Designing a minibinder against a Bradyrhizobium regulator

The starting design is a helical minibinder of 94 residues that rests its third and fourth helices against a putative transcriptional regulator from Bradyrhizobium. All structures and binding outcomes here are computed predictions, with no experiment behind them.

The target, which may be one domain of the protein: MKARALVAWNVRRIRVDRGIPQEQLAYDAGIDRSYMSGLERQSENPTIDLLDRLAETLGVHLSEFFVQPPKGAATPKTLPKGRKSPRLGSKKQ

The starting design: SERELRKLEKKVAALEASDSPFLMQEYSAFAEEALGAIERELKSHPDTGDIRMYAMIFESFKAKAAKLVAAGDLARLKRLASALVGLYEVVSSQ

Predicted complex (target, then binder):
């Protein structure tokens, strides 16, 4: 698995587990919203400084971004519920 | 290598399924093995900007492993063991 895929999966895992919308994480980390979206779509190649900033914002050690995904959860294209918008922020009224 | 990755994956999976009373020692030994494999892999690649970045990440993992082993923090060491396999996979794919 490529580094971008591993980082994207783990960033999404951590923020979803904590109920943090993608745009809220971007705001808290001081990261452009478009860049944050690209990171989770694997279209951005993050620097170590960016990973450090995300880790600090989330209160985790950098290694959390390299945890191996469980079988079946490793394919971002098979996560249909996360493709349209942040789950916590997009639920209908 | 692919063979080394599969070996590390098998070992960590066996540890995750184990209820051994010696898991702290077993995970510590696994972390040491995985760190060694990552270091060898880093040294096998040309000194590029990407390899330098992964070398800095490796040093951070090594320091974290030492802290968790010293603290006896099994729960976090289990998570680090999975992350070590992830880092090996990334470095070996360079």
């Amino acid at each position: 698995m490529k580094a971008r895929a591993l980082v994207a999966w783990n960033v999404r895992r951590i923020r979803v587990d904590r109920g943090i919308p993608q745009e809220q994480l971007a705001y808290d980390a001081g990261i452009d919203r478009s860049y944050m979206s690209g990171l989770e779509r694997q279209s951005e190649n993050p620097t170590i400084d960016l990973l450090d900033r995300l880790a600090e914002t989330l209160g985790v050690h950098l290694s959390e971004f390299f945890v191996q995904p469980p079988k079946g959860a490793a394919t971002p294209k098979t996560l249909p519920k996360g493709r349209k918008s942040p789950r916590l922020g997009s639920k209908k009224q | 290598s692919e063979r080394e990755l599969r070996k590390l994956e098998k070992k960590v999976a066996a540890l995750e399924a184990s209820d051994s009373p010696f898991l702290m020692q077993e995970y510590s030994a696994f972390a040491e093995e995985a760190l060694g494999a990552i270091e060898r892999e880093l040294k096998s690649h040309p000194d590029t900007g990407d390899i330098r970045m992964y070398a800095m990440i490796f040093e951070s993992f090594k320091a974290k492993a030492a802290k968790l082993v010293a603290a006896g923090d099994l729960a976090r060491l289990k998570r680090l063991a999975s992350a070590l396999v992830g880092l090996y996979e990334v470095v070996s794919s360079q």

On binder helix 3, M56 and I57 lie against target I48, I57 and F61 meet target F66, and S60 and K64 touch target H61. Helix 4 brings A83, L87 and V90 to target F66, while its R79 forms a salt bridge with target E64. Binder S82, V85 and E89 reach Q68 in a target loop. Each step changes the parent sequence, meaning the best binder so far, and is compared with it.

Would S to R at position 82, with E to D at position 89, make the binder better? S82 hydrogen-bonds to the backbone of target Q68, and E89 bonds to target Q68 and the M1 backbone. Probably, yes, and both changes are kept. R82 makes a backbone-to-backbone hydrogen bond and a further bond with target Q68, while D89 holds target M1 but releases Q68. Binder E9 now engages Q68 too, and R79 rests against target E64, though A83 leaves target F66. The richer bonding around Q68 may explain the gain, but neither change can be credited alone.

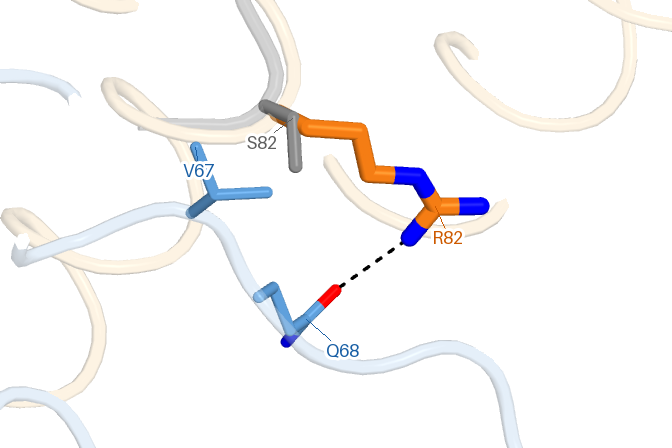
S to R at position 82 beside target V67 and Q68, with the old side chain gray, the new one orange and target residues blue. Throughout, dashed lines are the polar contacts of just the one model drawn; only those that persist from model to model count as bonds in the text.

Would you expect F to N at position 61, where the ring lies on target S63 and F66, to help the binder engage? No, it should hinder engagement severely. The variant has no reliably predicted placement, probably because a small polar amide is a poor partner for the target's F66 ring.

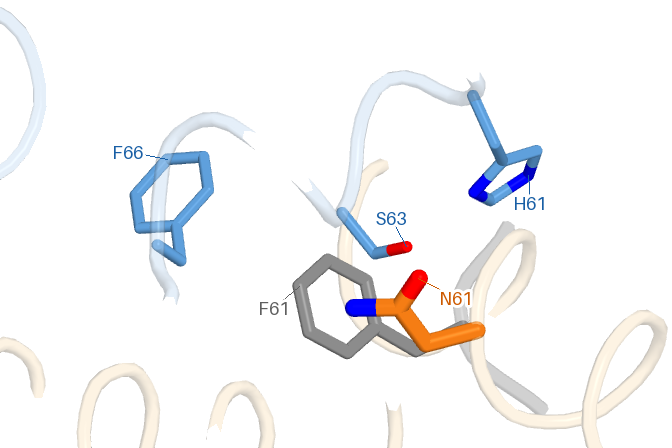
F to N at position 61, overlaid on the parent's pose, with target H61, S63 and F66.

Binder I57 nestles among target I48, L62 and F66. Is the effect on affinity of I to S at position 57 positive, negative, or null? The prediction is strongly negative, and no dependable binding arrangement emerges. Serine is presumably too short and polar to cover this greasy patch.

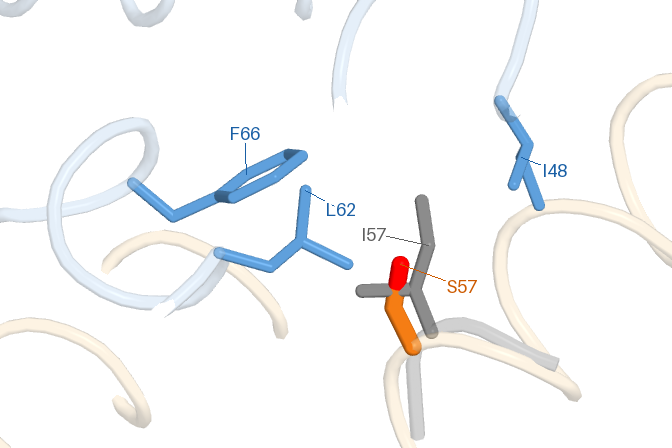
I to S at position 57, overlaid on the parent's pose, with target I48, L62 and F66.

Would E to N at position 9 improve the binder? This helix 1 glutamate leans on target Q68 and hydrogen-bonds to it. Probably not; it looks worse. N9 hardly reaches Q68, which suggests it is too short, and the return of binder A83 to target F66 does not compensate.

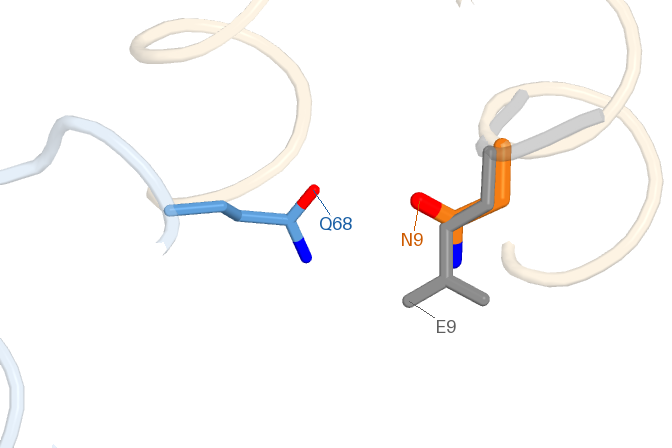
E to N at position 9, with target Q68.

Should F to M at position 61, with S to D at position 93, aid engagement? F61 covers target S63 and F66, and S93 hydrogen-bonds to the backbone of target M1. Yes, the pair should help, and both join the parent sequence. M61 keeps the same partners, while D93 only grazes target M1 and K2. Flexible methionine might fit more comfortably, but the contacts do not explain the gain or say which change supplies it.

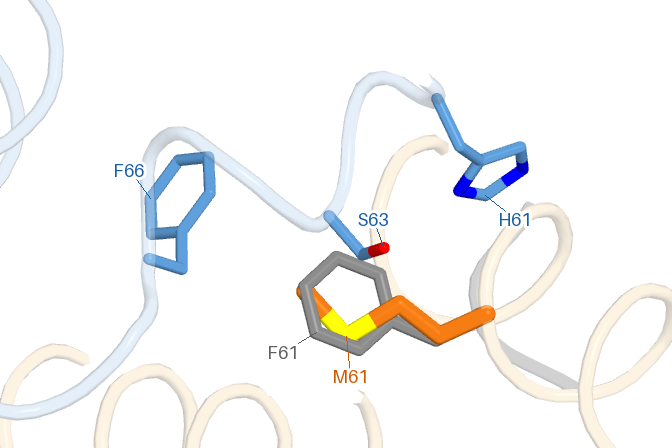
F to M at position 61, with target H61, S63 and F66.

Binder Y54 touches target A3, and binder A83 touches target S63 and V67. What do Y to M at position 54 and A to G at position 83 do to affinity? The computed effect is sharply negative. M54 finds no lasting partner and G83 scarcely meets the target, although binder R82 gains contact with target V67. Either loss could be responsible, and glycine may also loosen helix 4.

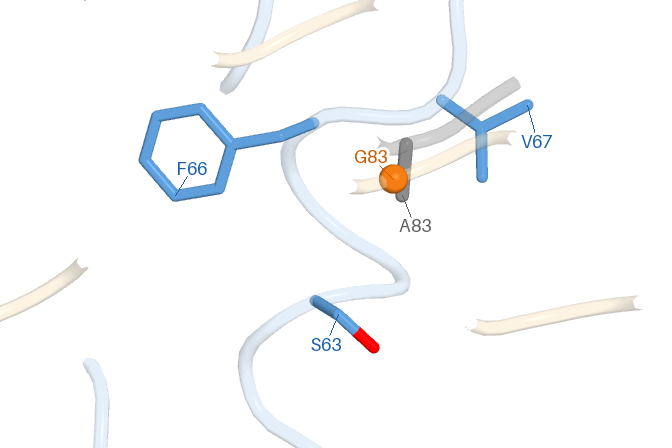
A to G at position 83, with target S63, F66 and V67.

Would L to I at position 80, where leucine just brushes target S63, make a better binder? Probably not; it looks about the same, so leucine stays. I80 does settle against S63, but this extra contact with a small polar residue seems to be worth little.

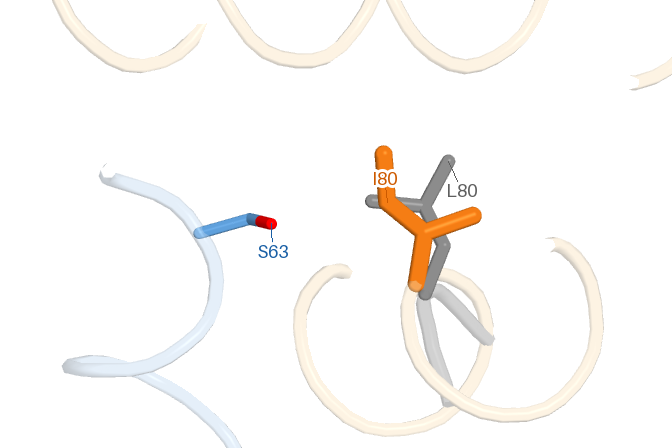
L to I at position 80, with target S63.

Would you expect help from Y to L at position 54 and I to F at position 57? Y54 rests on target A3, and I57 on target I48, L62 and F66. No, engagement should suffer greatly. F57 keeps those partners and adds target L51, but L54 makes no consistent contact, and binder S60 loses its hydrogen bond to target H61. The larger ring may displace helix 3, or the missing tyrosine may be the cost.

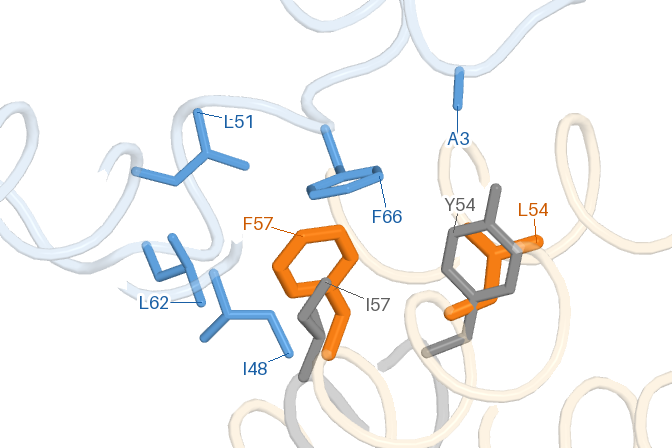
I to F at position 57 and Y to L at position 54, with target A3, I48, L51, L62 and F66.

Binder L87 presses on target F66. Does L to G at position 87 raise affinity, lower it, or leave it alone? It is predicted to lower it greatly, leaving the binder's placement uncertain. Glycine likely opens a gap beside F66 and weakens the helix.

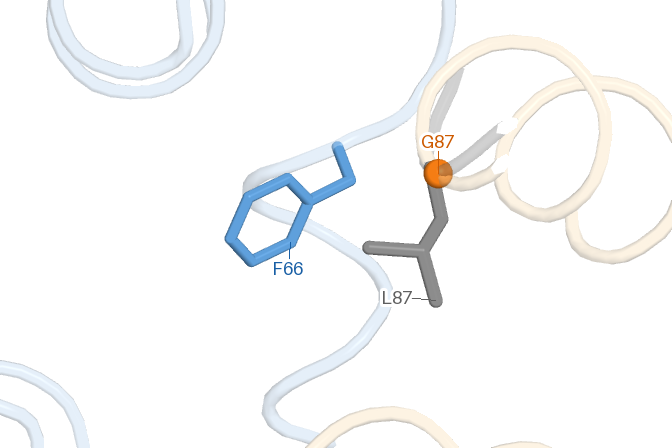
L to G at position 87, with target F66.

Would the binder be better with A to Y at position 83 and V to L at position 85? A83 sits against target S63 and V67, while V85 skims target Q68. Probably not; it looks far worse, with no convincing complex. Tyrosine may be too large for the space alanine occupies, though the change at 85 could contribute.

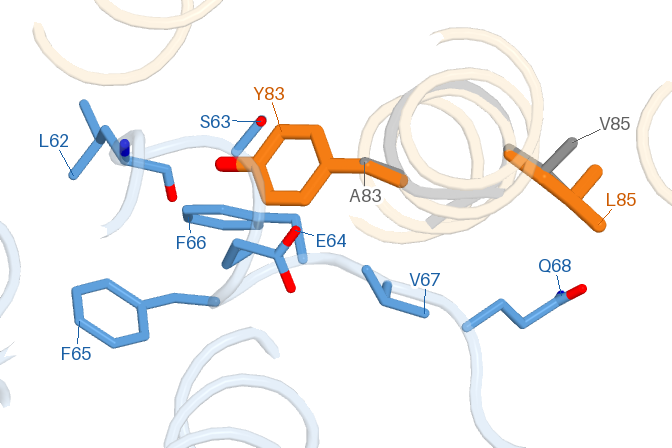
A to Y at position 83 and V to L at position 85, overlaid on the parent's pose, with target L62 through Q68.

Binder R82 hydrogen-bonds to target Q68, and D93 lies at the fringe of target M1 and K2. Would R to E at position 82 and D to S at position 93 help engagement? No, they should hinder it badly. S93 recovers its bond to the target M1 backbone and A83 regains target F66, but E82 loses the bonds to Q68, and binder E9 no longer lies snugly against it. Since serine served at 93 in earlier parents, position 82 is the likelier cause.

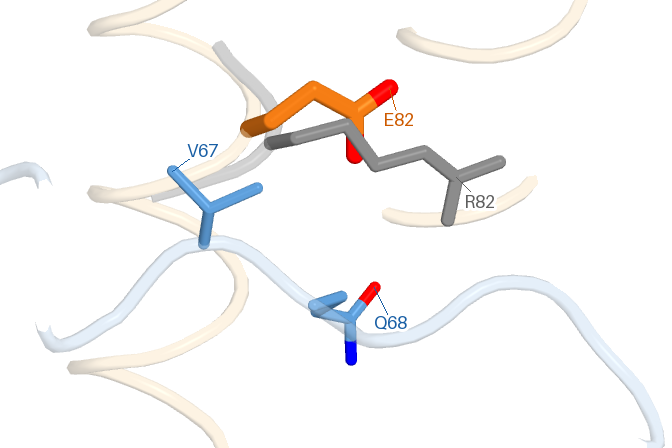
R to E at position 82, with target V67 and Q68.

Is the effect of L to S at position 80, with V to Y at position 85, positive, negative, or null? The old residues have only faint contact with target S63 and Q68, respectively. It is strongly negative for modelled affinity. S80 has no stable partner, and Y85 lies on target Q68, which loses its contacts with binder E9 and its backbone bond to R82. The tyrosine plausibly crowds out more useful interactions.

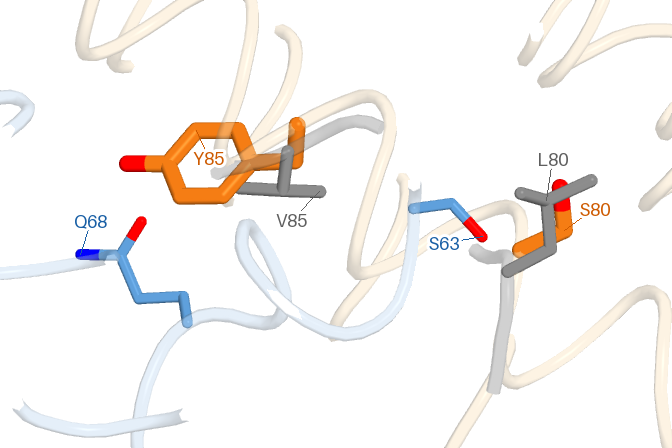
V to Y at position 85 and L to S at position 80, with target S63 and Q68.

Would D to G at position 89 make the binder better? D89 rests on target M1 and hydrogen-bonds to its backbone. Probably not; it looks worse. G89 all but loses M1, suggesting that this hold on the start of the target chain is useful, although added helix flexibility could also matter.

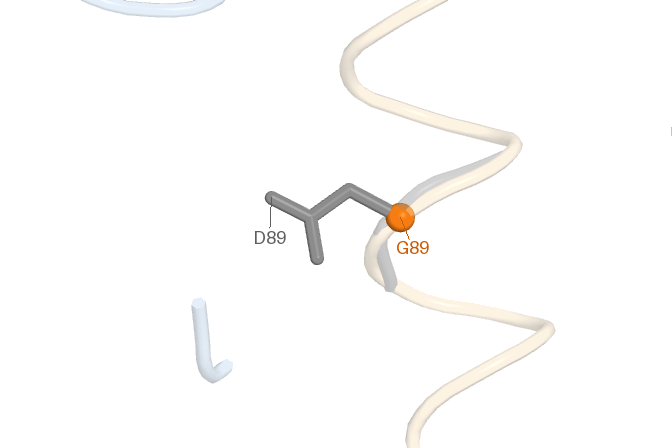
D to G at position 89, with the parent binder overlaid on the new pose.

Binder E9 contacts and hydrogen-bonds to target Q68. Would you expect E to Y at position 9 to help? No, it should hinder engagement. Y9 bonds to the backbone of target K71 instead, and binder R82 loses a bond to Q68 while D89 gains one. As with asparagine, giving up the glutamate's link to Q68 appears costly.

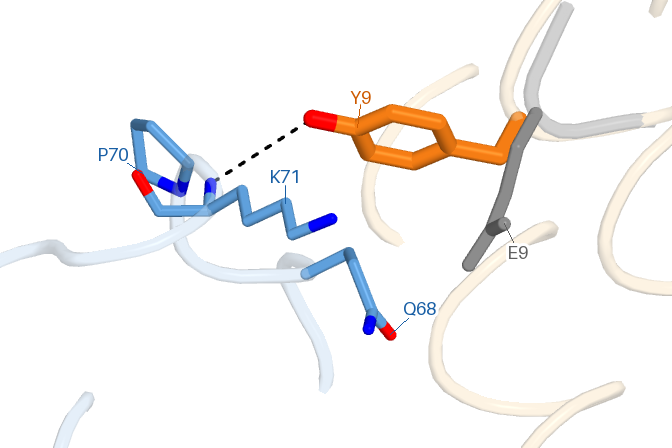
E to Y at position 9, with target Q68, P70 and K71.

How does affinity respond to M to I at position 56 and D to F at position 93? M56 lies on target I48, while D93 hardly meets target M1 and K2. The predicted effect is roughly null, and neither change is kept. F93 now covers M1 and K2, but I56 pulls back from I48. The gain and loss may cancel, or both may be minor.

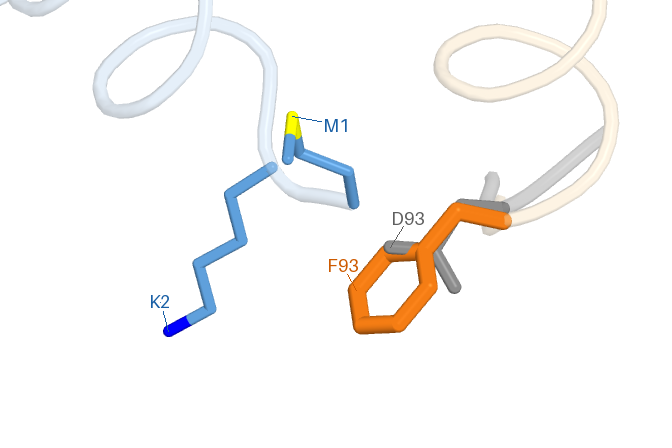
D to F at position 93, with target M1 and K2.

Would M to S at position 61, where methionine covers target S63 and F66, be an improvement? Probably not; it looks worse. S61 loses F66 and only brushes target H61 and S63, though binder V90 picks up contact with F66. Together with the asparagine result, this suggests that the position needs a sizeable nonpolar side chain.

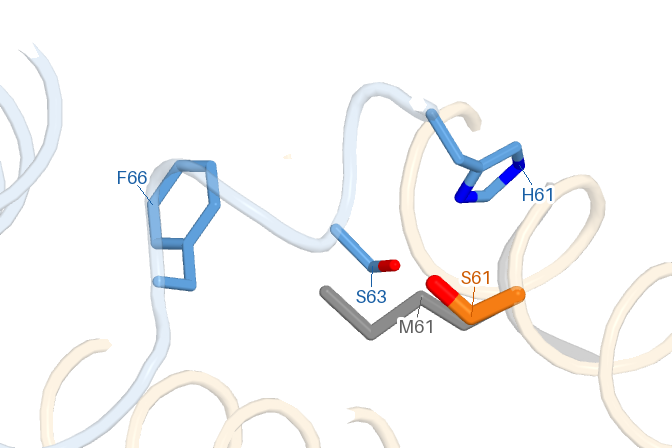
M to S at position 61, with target H61, S63 and F66.

Binder K64 lies along target H61. Should K to Y at position 64 help the binder engage? Yes, it should, and Y64 enters the parent sequence. Its partner is still H61, so the likely benefit is that a flat aromatic ring fits against histidine better than a flexible, charged lysine does.

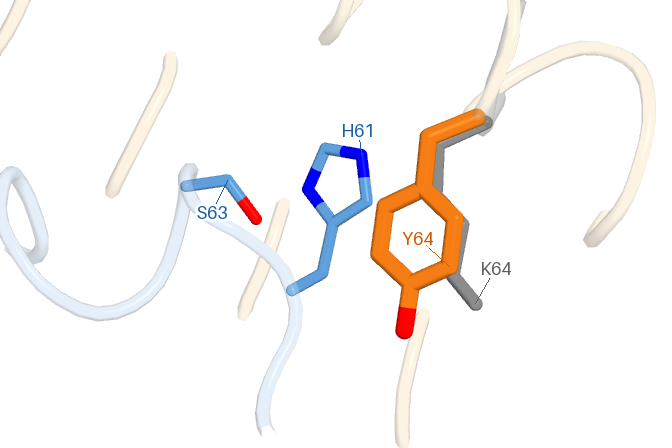
K to Y at position 64, with target H61 and S63.

Are G to F at position 86 and D to M at position 93 positive, negative, or null for affinity? G86 faces target L6, F66 and Q68 with little contact, as D93 does target M1 and K2. The expected effect is heavily negative, and the binder cannot be placed with confidence. Position 93 has already accommodated a large side chain, so the likelier problem is a lack of room at 86.

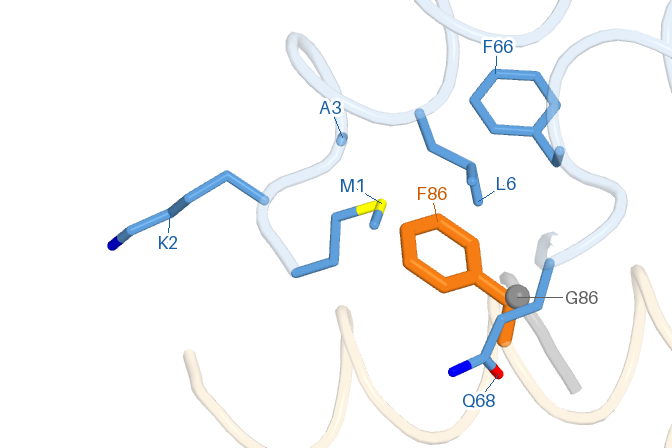
G to F at position 86, with target M1, K2, A3, L6, F66 and Q68.

Would L to V at position 5 and A to M at position 83 make the binder better? L5, on helix 1, grazes target Q68, and in this parent A83 fits against target S63, F66 and V67. Probably not; it looks much worse, and no trustworthy complex is predicted. Crowding at 83 would agree with the tyrosine result, though that position is never changed alone.

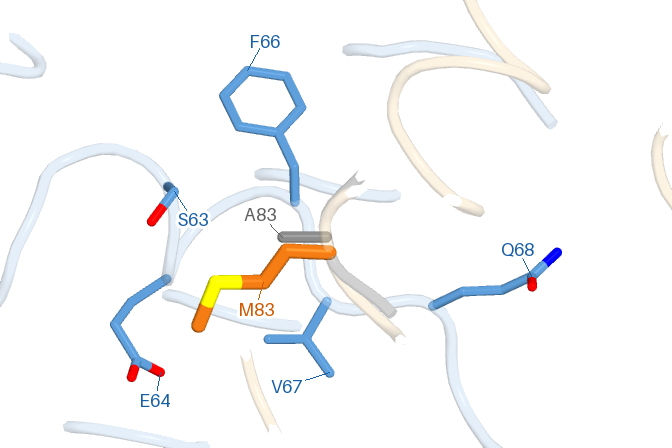
A to M at position 83, with target S63, E64, F66, V67 and Q68.

The best design overall carries R82, D89, M61, D93 and Y64. Its interface is confidently modelled, and it is predicted to be far better than the starting design.

Its sequence: SERELRKLEKKVAALEASDSPFLMQEYSAFAEEALGAIERELKSHPDTGDIRMYAMIFESMKAYAAKLVAAGDLARLKRLARALVGLYDVVSDQ

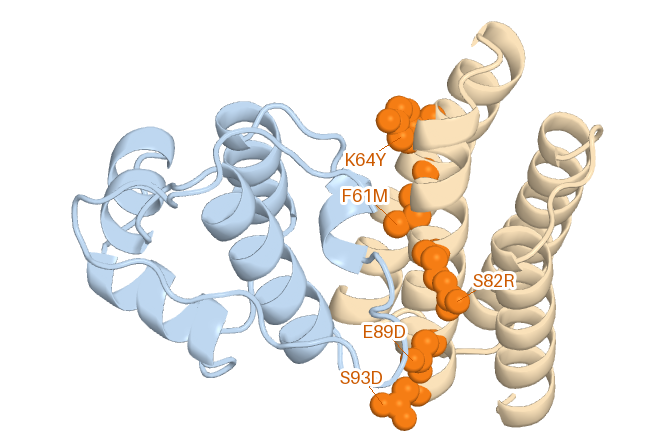
The whole final complex, with the target pale blue, the binder pale orange and side chains that differ from the start as orange spheres.

What does this target want from a binder? The predictions favor nonpolar cover over target I48 and F66, centered on binder I57, M61 and L87, with an aromatic residue at 64 against target H61. Around that core they favor hydrogen bonds from binder E9 and R82 to target Q68, and from D89 to the target M1 backbone. The best design also retains binder Y54 against target A3, S60 bonded to target H61, and R79 paired with target E64.

The predictions argue against small polar residues or glycine in place of the core side chains. Less certainly, since the evidence comes from paired changes, they favor alanine at 83 and no bulky ring at 85 or 86. Positions 80 and 93 appear to allow some variation, but added contacts there bring no clear gain, and a new contact that displaces the bonds to target Q68 looks like a poor trade.